Editing a nanobody against small nuclear ribonucleoprotein E

The target is eukaryotic small nuclear ribonucleoprotein E, one of the Sm proteins that form a ring around spliceosomal RNAs.

Target sequence: MSSKVQKIMVQPINLIFRYLQNKSRVQIWLFDKTDLRIEGQIIGFDEFMNLVLESAEEVDVKNNTRVKVGRLLLKGDNITLIQGVEQ

The binder is a 121-residue nanobody, numbered sequentially along its chain rather than by an antibody scheme.

Starting sequence: EVQLVESGGGTVQPGGSLRLSCEVSGTIFPIMMMGWDRQAPGKQRELVATITSSGLPLYADSVKGRFAISRDKDKNTVYLEMNNLKPEDTAVYYCDVRELDRVTERLYHSWGQGTQVTVSS

Modelled complex:
């Protein structure tokens, strides 16, 4: 499937800004846990793409289960991909 | 309590310029982001510009190239230079600040009372 090298995209901070502007819920793919994603609303970020998420959930994509975790700070160096989630 | 005091609003003709200022005091935690929202009559509040603690500016598409956000690193003051103003820029402009307590991971979002910007011919 994917390798760490080919899945690292240049993620313009402008995309993160737009998600914050639109109050969009996002799903975030992690480098080191391919079966786990974090879903939540971005409420803050910095230039290193560290994200503050609210109403966050851990999504187990293999078993299609969710665990509510509330608010968390997600370090930018763990992020592979960010995508918007439909309401 | 955090206080945000906006200034610099007013009435200008289309194509004109204004410079907004916001002085932020009373913060408890490090500032993660400072910015400017606006709300026109009958519209939803929208974030038009933000600047990170290290000075990286970001803009809504509607103002990119016309607005410039900056901050004074020695003071918690943020500025918005607005050039080539258009009637659709008419709104109340609110300064905002987001503080992050890295120990508890809690974000605190505060904003001011706003300053009116009117662009009319």
């Amino acid at each position: 499937m994917s390798s760490k090298v080919q899945k690292i995209m240049v993620q313009p901070i402008n995309l993160i800004f737009r998600y914050l502007q639109n109050k969009s819920r996002v799903q975030i793919w992690l480098f080191d846990k391919t079966d786990l994603r974090i879903e939540g609303q971005i409420i803050g970020f910095d230039e290193f793409m560290n994200l503050v998420l609210e109403s966050a959930e851990e999504v187990d994509v293999k078993n299609n289960t969710r665990v509510k975790v509330g608010r968390l700070l997600l370090k930018g160096d763990n992020i592979t991909l960010i995508q918007g989630v439909e309401q | 309590e955090v206080q945000l005091v906006e200034s610099g609003g007013g009435t200008v003709q289309p194509g004109g310029s204004l410079r907004l200022s916001c002085e932020v005091s009373g913060t408890i935690f490090p500032i993660m982001m400072m910015g400017w929202d606006r709300q026109a009559p009958g519209k939803q509040r929208e974030l038009v510009a933000t600047i990170t603690s290290s000075g990286l500016p970001l803009y809504a598409d509607s103002v990119k190239g016309r607005f410039a956000i900056s901050r004074d690193k020695d003071k918690n003051t943020v500025y918005l230079e607005m050039n080539n103003l258009k009637p659709e820029d008419t709104a109340v402009y609110y300064c905002d600040v987001r503080e992050l307590d890295r120990v508890t991971e809690r974000l605190y979002h505060s904003w001011g009372q706003g300053t009116q910007v009117t662009v009319s011919s």

The site combines a target helix carrying Ile13, Phe17 and Leu20 with strands carrying Ile43, Gly44, Phe45, Val52 and Leu73. This largely hydrophobic surface also offers the charges of Arg18, Asp46, Glu47 and Arg71. The nanobody meets it with all three CDRs and part of its framework.

All structures and binding outcomes here are computed rather than measured. Each round edits the parent, meaning the best design so far.

1. L56A+L107V is predicted to weaken binding greatly. In the parent, binder Leu56 in CDR2 rests on target Ile13 and Glu47, while binder Leu107 in CDR3 covers target Ile43 and Val52. The variant cannot be placed reliably on the target. Shortening both leucines probably costs hydrophobic contact, but their effects cannot be separated, and the pair is dropped.

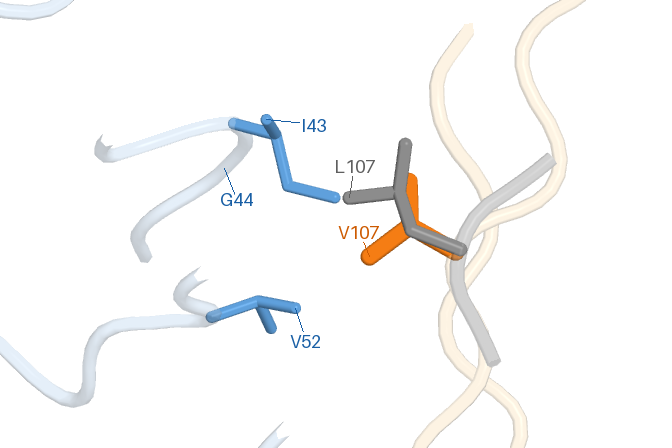
The L107V edit, with the old side chain in gray, the new one in orange, and target Ile43, Gly44 and Val52 in blue. The close-ups each come from a single predicted structure, whose polar contacts are dashed; the text follows the consensus of the predictions, so the two can differ.

2. In this binder, L58G does not appreciably alter predicted binding. The CDR2 leucine lies against target Ile13, Asn14, Phe17 and Phe45, whereas glycine only grazes Phe17. The contacts do not explain why so much packing can be spared. The parent stays.

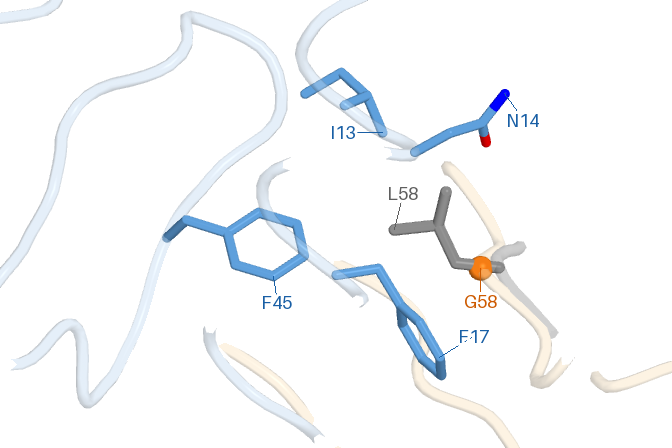
L58G beside target Ile13, Asn14, Phe17 and Phe45.

3. In the modelled complex, the S53R variant binds more favorably than the parent. Both serine and arginine at this CDR2 position make only marginal contact with target Glu47. A positive charge near that acidic loop may help, although no salt bridge appears. S53R is carried forward.

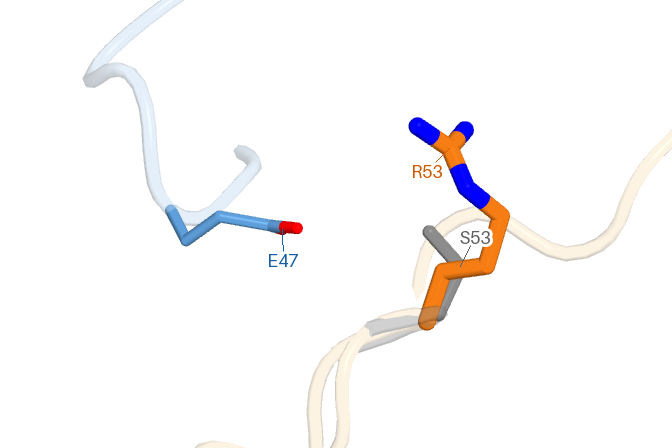
S53R beside target Glu47.

4. Our model suggests that T50L+L56D severely hinders recognition of the target. Binder Thr50 in CDR2 sits against target Phe17, and binder Leu56 against target Ile13 and Glu47; after the edits, no dependable complex emerges. Aspartate would put a negative charge beside a hydrocarbon side chain and another acid, a plausible penalty, though the bulkier residue at 50 may contribute. Neither edit is kept.

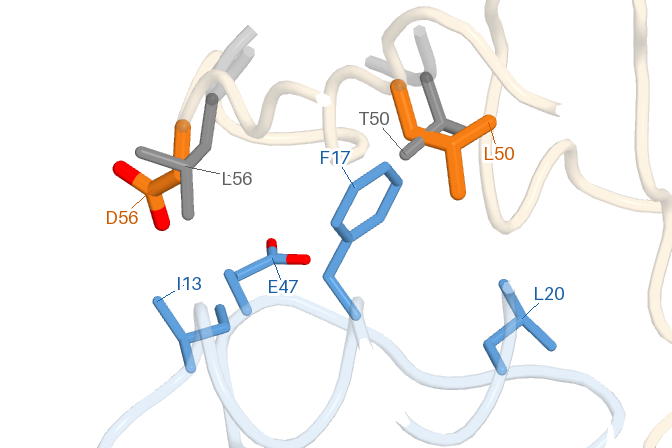
T50L+L56D with target Ile13, Phe17, Leu20 and Glu47.

5. For M33T, expected affinity shows no real departure from the parent. Binder Met33 in CDR1 contacts target Leu20, Gly44 and Phe45, while threonine scarcely reaches Phe45. Elsewhere, binder Ser54 gains a backbone hydrogen bond to target Glu47, which might offset the loss. Methionine stays.

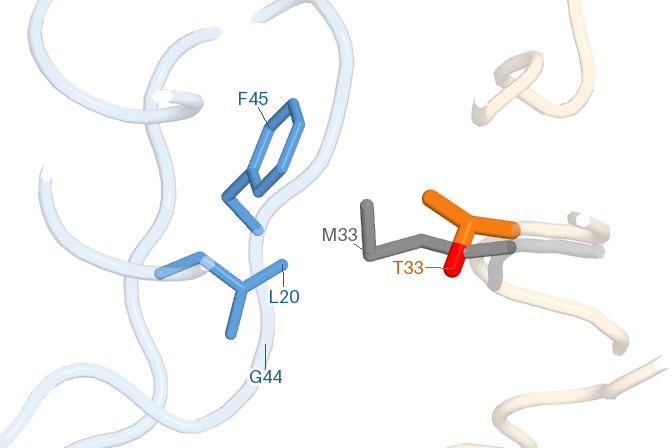
M33T with target Leu20, Gly44 and Phe45.

6. R98Y sharply weakens predicted binding. Binder Arg98 in CDR3 leans on target Leu20 and hydrogen-bonds to the backbone of target Ile43. The tyrosine variant has no trustworthy binding mode and is discarded. A rigid ring probably cannot reproduce arginine's flexible reach and hydrogen-bonding geometry.

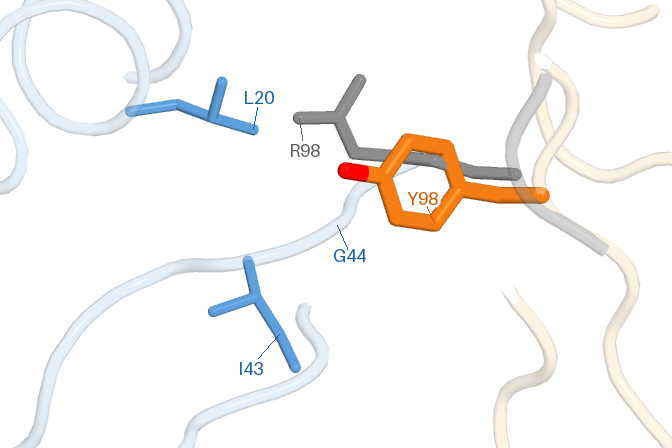
R98Y with target Leu20, Ile43 and Gly44.

7. In this binder, S54R boosts computed binding. The CDR2 serine already touches and hydrogen-bonds to target Glu47. Arginine engages that glutamate through packing, a backbone hydrogen bond and a salt bridge, and also reaches target Phe48. Its charge and length seem to suit this loop, and S54R joins S53R in the parent.

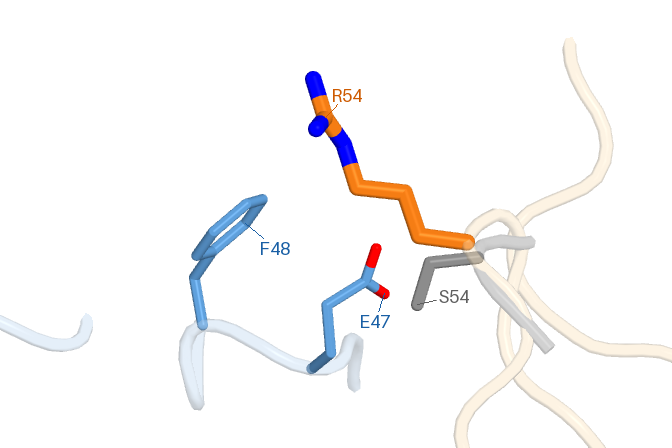
S54R beside target Glu47 and Phe48.

8. In the modelled complex, the E105Q variant binds about as favorably as the parent. Glutamate and glutamine at this CDR3 position both rest on target Leu73 and hydrogen-bond to its backbone, so the negative charge appears dispensable. The parent keeps Glu105.

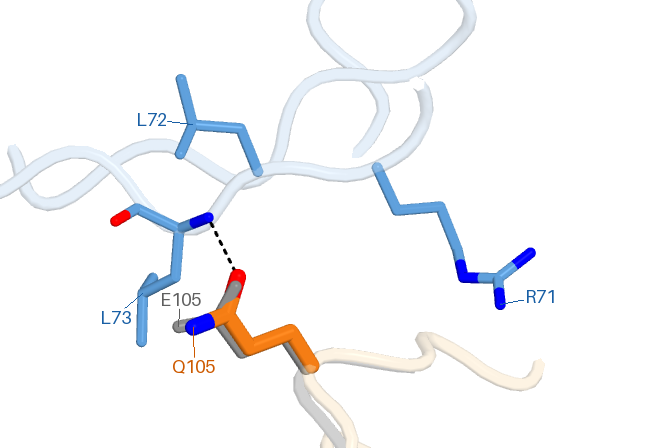
E105Q with target Arg71, Leu72 and Leu73.

9. Our model suggests that T50I has little effect on recognition. Isoleucine, beta-branched like threonine, preserves the contact with target Phe17 and extends to target Phe45. The aromatic patch apparently accepts a more hydrophobic neighbor without rewarding it, so binder Thr50 remains.

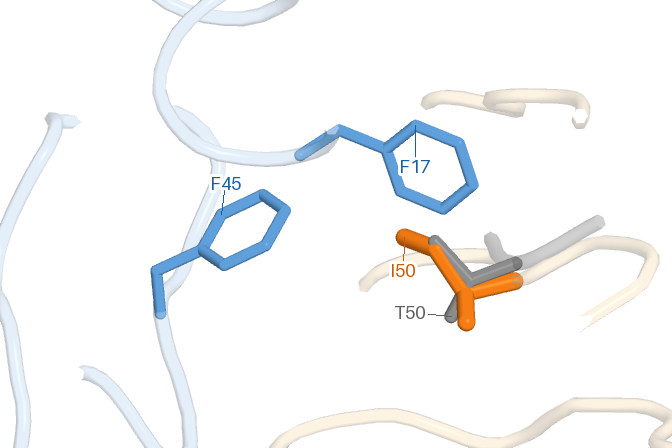
T50I beside target Phe17 and Phe45.

10. For M32Y, expected affinity declines from that of the parent. Binder Met32 in CDR1 lies across target Gly44, Phe45, Asp46 and Val52, and tyrosine meets the same residues, so the contacts alone do not explain the loss. Flexible methionine may follow the strand surface better than a flat ring, and it is retained.

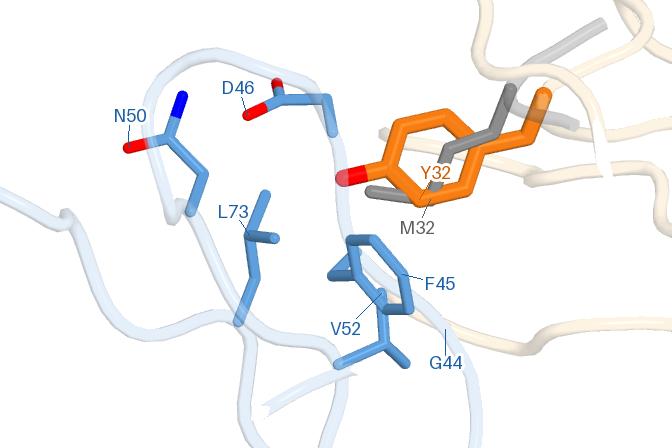
M32Y with target Gly44, Phe45, Asp46, Asn50, Val52 and Leu73.

11. Y59K leaves predicted binding essentially unchanged. Either side chain at this CDR2 position only brushes target Phe17, which probably explains why an aromatic ring can give way to a charge. The edit is not adopted.

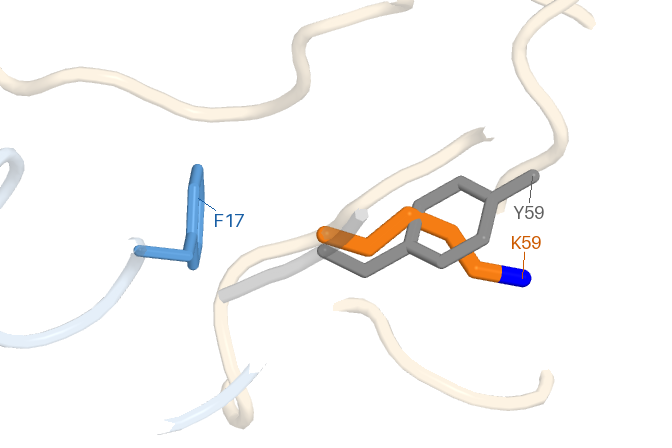
Y59K beside target Phe17.

12. In this binder, R98S greatly reduces computed binding. The parent's arginine reaches target Leu20 and the Ile43 backbone, but the serine variant yields no convincing complex. With both a large ring and a small polar group faring badly, arginine's particular interactions look important, and it stays.

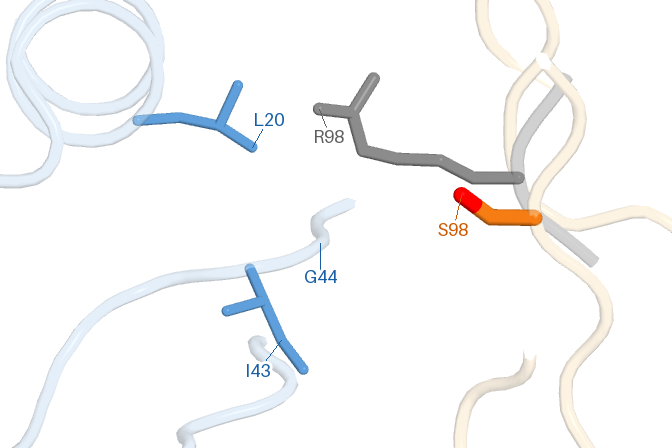
R98S with target Leu20, Ile43 and Gly44.

13. In the modelled complex, the R106T variant binds about as well as the parent. Binder Arg106 in CDR3 lies against target Arg71, bringing like charges together. Threonine keeps the contact and adds a hydrogen bond. That looks like better chemistry, yet brings no clear gain, perhaps because solvent already screens the repulsion. The parent is unchanged.

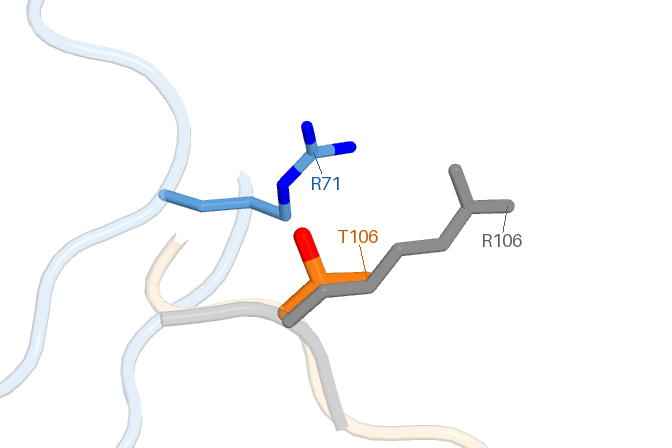
R106T beside target Arg71.

14. Our model suggests that M33F strongly hinders recognition. Methionine fits against target Leu20, Gly44 and Phe45, whereas the phenylalanine variant cannot be positioned with confidence. Its ring may be too broad or rigid for that space, despite being hydrophobic. The edit is dropped.

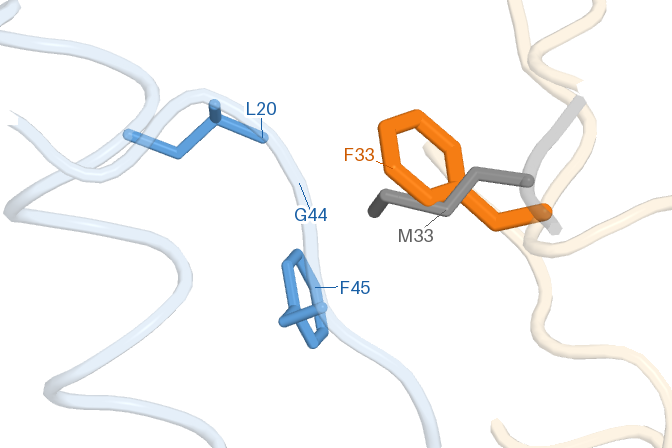
M33F with target Leu20, Gly44 and Phe45.

15. For E105G, expected affinity falls below that of the parent. Glycine loses the hydrogen bond to the target Leu73 backbone and only skims target Val52 and Leu73. Since glutamine is tolerated, the cost probably comes from lost contact or a looser CDR3 rather than lost charge. Binder Glu105 stays.

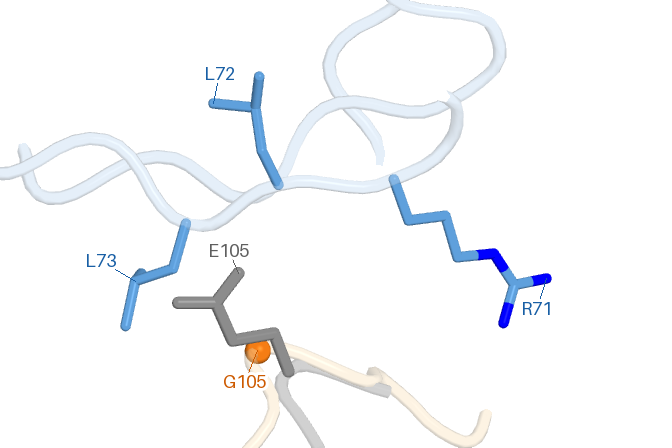
E105G with target Arg71, Leu72 and Leu73.

16. M33L+T104I is predicted to strengthen binding. Binder Leu33 keeps methionine's packing against target Phe45 but gives up target Leu20 and Gly44. In CDR3, binder Thr104 hardly meets target Arg71, whereas Ile104 makes a backbone hydrogen bond to it. A better-seated loop or a better fit at 33 could be responsible, but neither edit is tested alone. Both are carried forward.

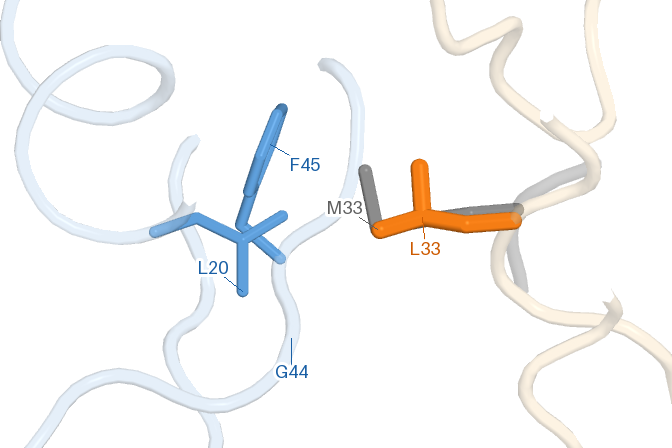
M33L with target Leu20, Gly44 and Phe45.

17. In this binder, L33V drastically reduces computed binding. Leucine rests on target Phe45, while valine leaves the bound arrangement unresolved. Shortness and beta-branching are tempting explanations, but threonine shares both and is tolerated in an earlier parent, so the cause is unclear. Leucine stays.

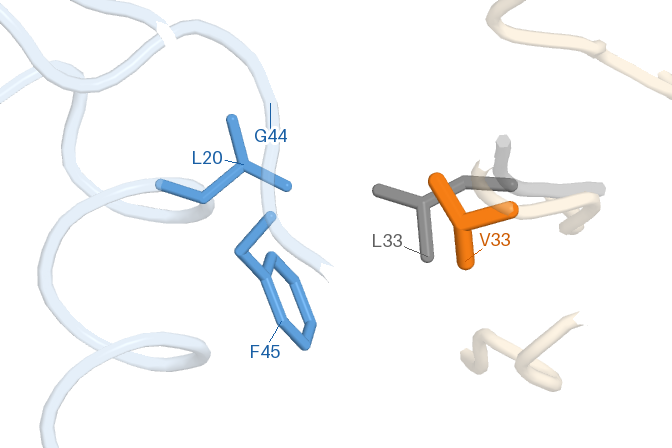
L33V with target Leu20, Gly44 and Phe45.

18. The M32Y+L107I variant is modelled to bind far less favorably than the parent. Binder Met32 covers target Gly44, Phe45 and Asp46, binder Leu107 covers target Ile43, and both meet target Val52. The variant gives no reliable complex and is set aside. M32Y alone is harmful in round 10; the larger loss here hints that altered branching at 107 adds to it, although the parent also differs.

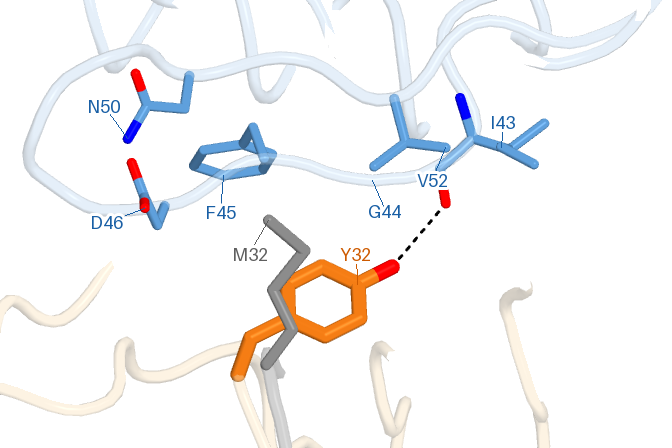
M32Y with target Ile43, Gly44, Phe45, Asp46, Asn50 and Val52.

19. Our model suggests that R54S hardly affects recognition. Returning to serine removes the salt bridge to target Glu47 and the contact with target Phe48, but serine still touches Glu47, retains the backbone hydrogen bond and adds one of its own. The benefit of arginine in round 7 may therefore depend on the rest of the binder. The parent keeps Arg54.

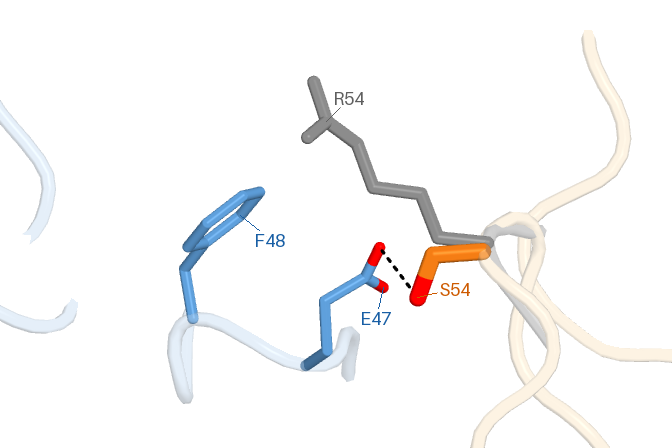
R54S beside target Glu47 and Phe48.

The best design is the one from round 16, carrying M33L+S53R+S54R+T104I. It is predicted to bind far better than the starting nanobody, with a confidently modelled interface.

Final sequence: EVQLVESGGGTVQPGGSLRLSCEVSGTIFPIMLMGWDRQAPGKQRELVATITRRGLPLYADSVKGRFAISRDKDKNTVYLEMNNLKPEDTAVYYCDVRELDRVIERLYHSWGQGTQVTVSS

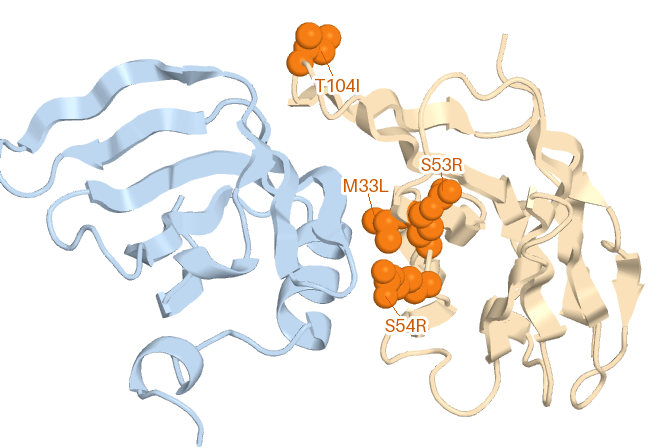
The whole final complex, with the target in pale blue, the binder in pale orange and the side chains that differ from the start as orange spheres.

Against this target, the predictions favor aliphatic side chains of suitable shape over the strands: methionine at binder position 32, leucine or methionine at 33, and probably leucine at 107. The clearest preference is for binder Arg98, which spans target Leu20 and the Ile43 backbone. Binder position 105 does well with glutamate or glutamine against target Leu73. Binder Leu56 and Ile104 are worth keeping, although, as for Leu107, the evidence comes only from paired edits.

Near target Glu47, the predictions favor arginine at binder position 53 and a hydrogen-bonding residue at 54, where arginine's advantage depends on context. Binder Leu47 and Leu100 add packing, and binder Asp61 and Arg102 pair with target Arg18 and Asp46 respectively, but their importance is untested. Binder positions 50, 58, 59 and 106 each tolerate the single edit tried.

The predictions argue against replacing binder Arg98, and against tyrosine at 32, phenylalanine or valine at 33, glycine at 105 and, less certainly, a small or acidic residue at 56.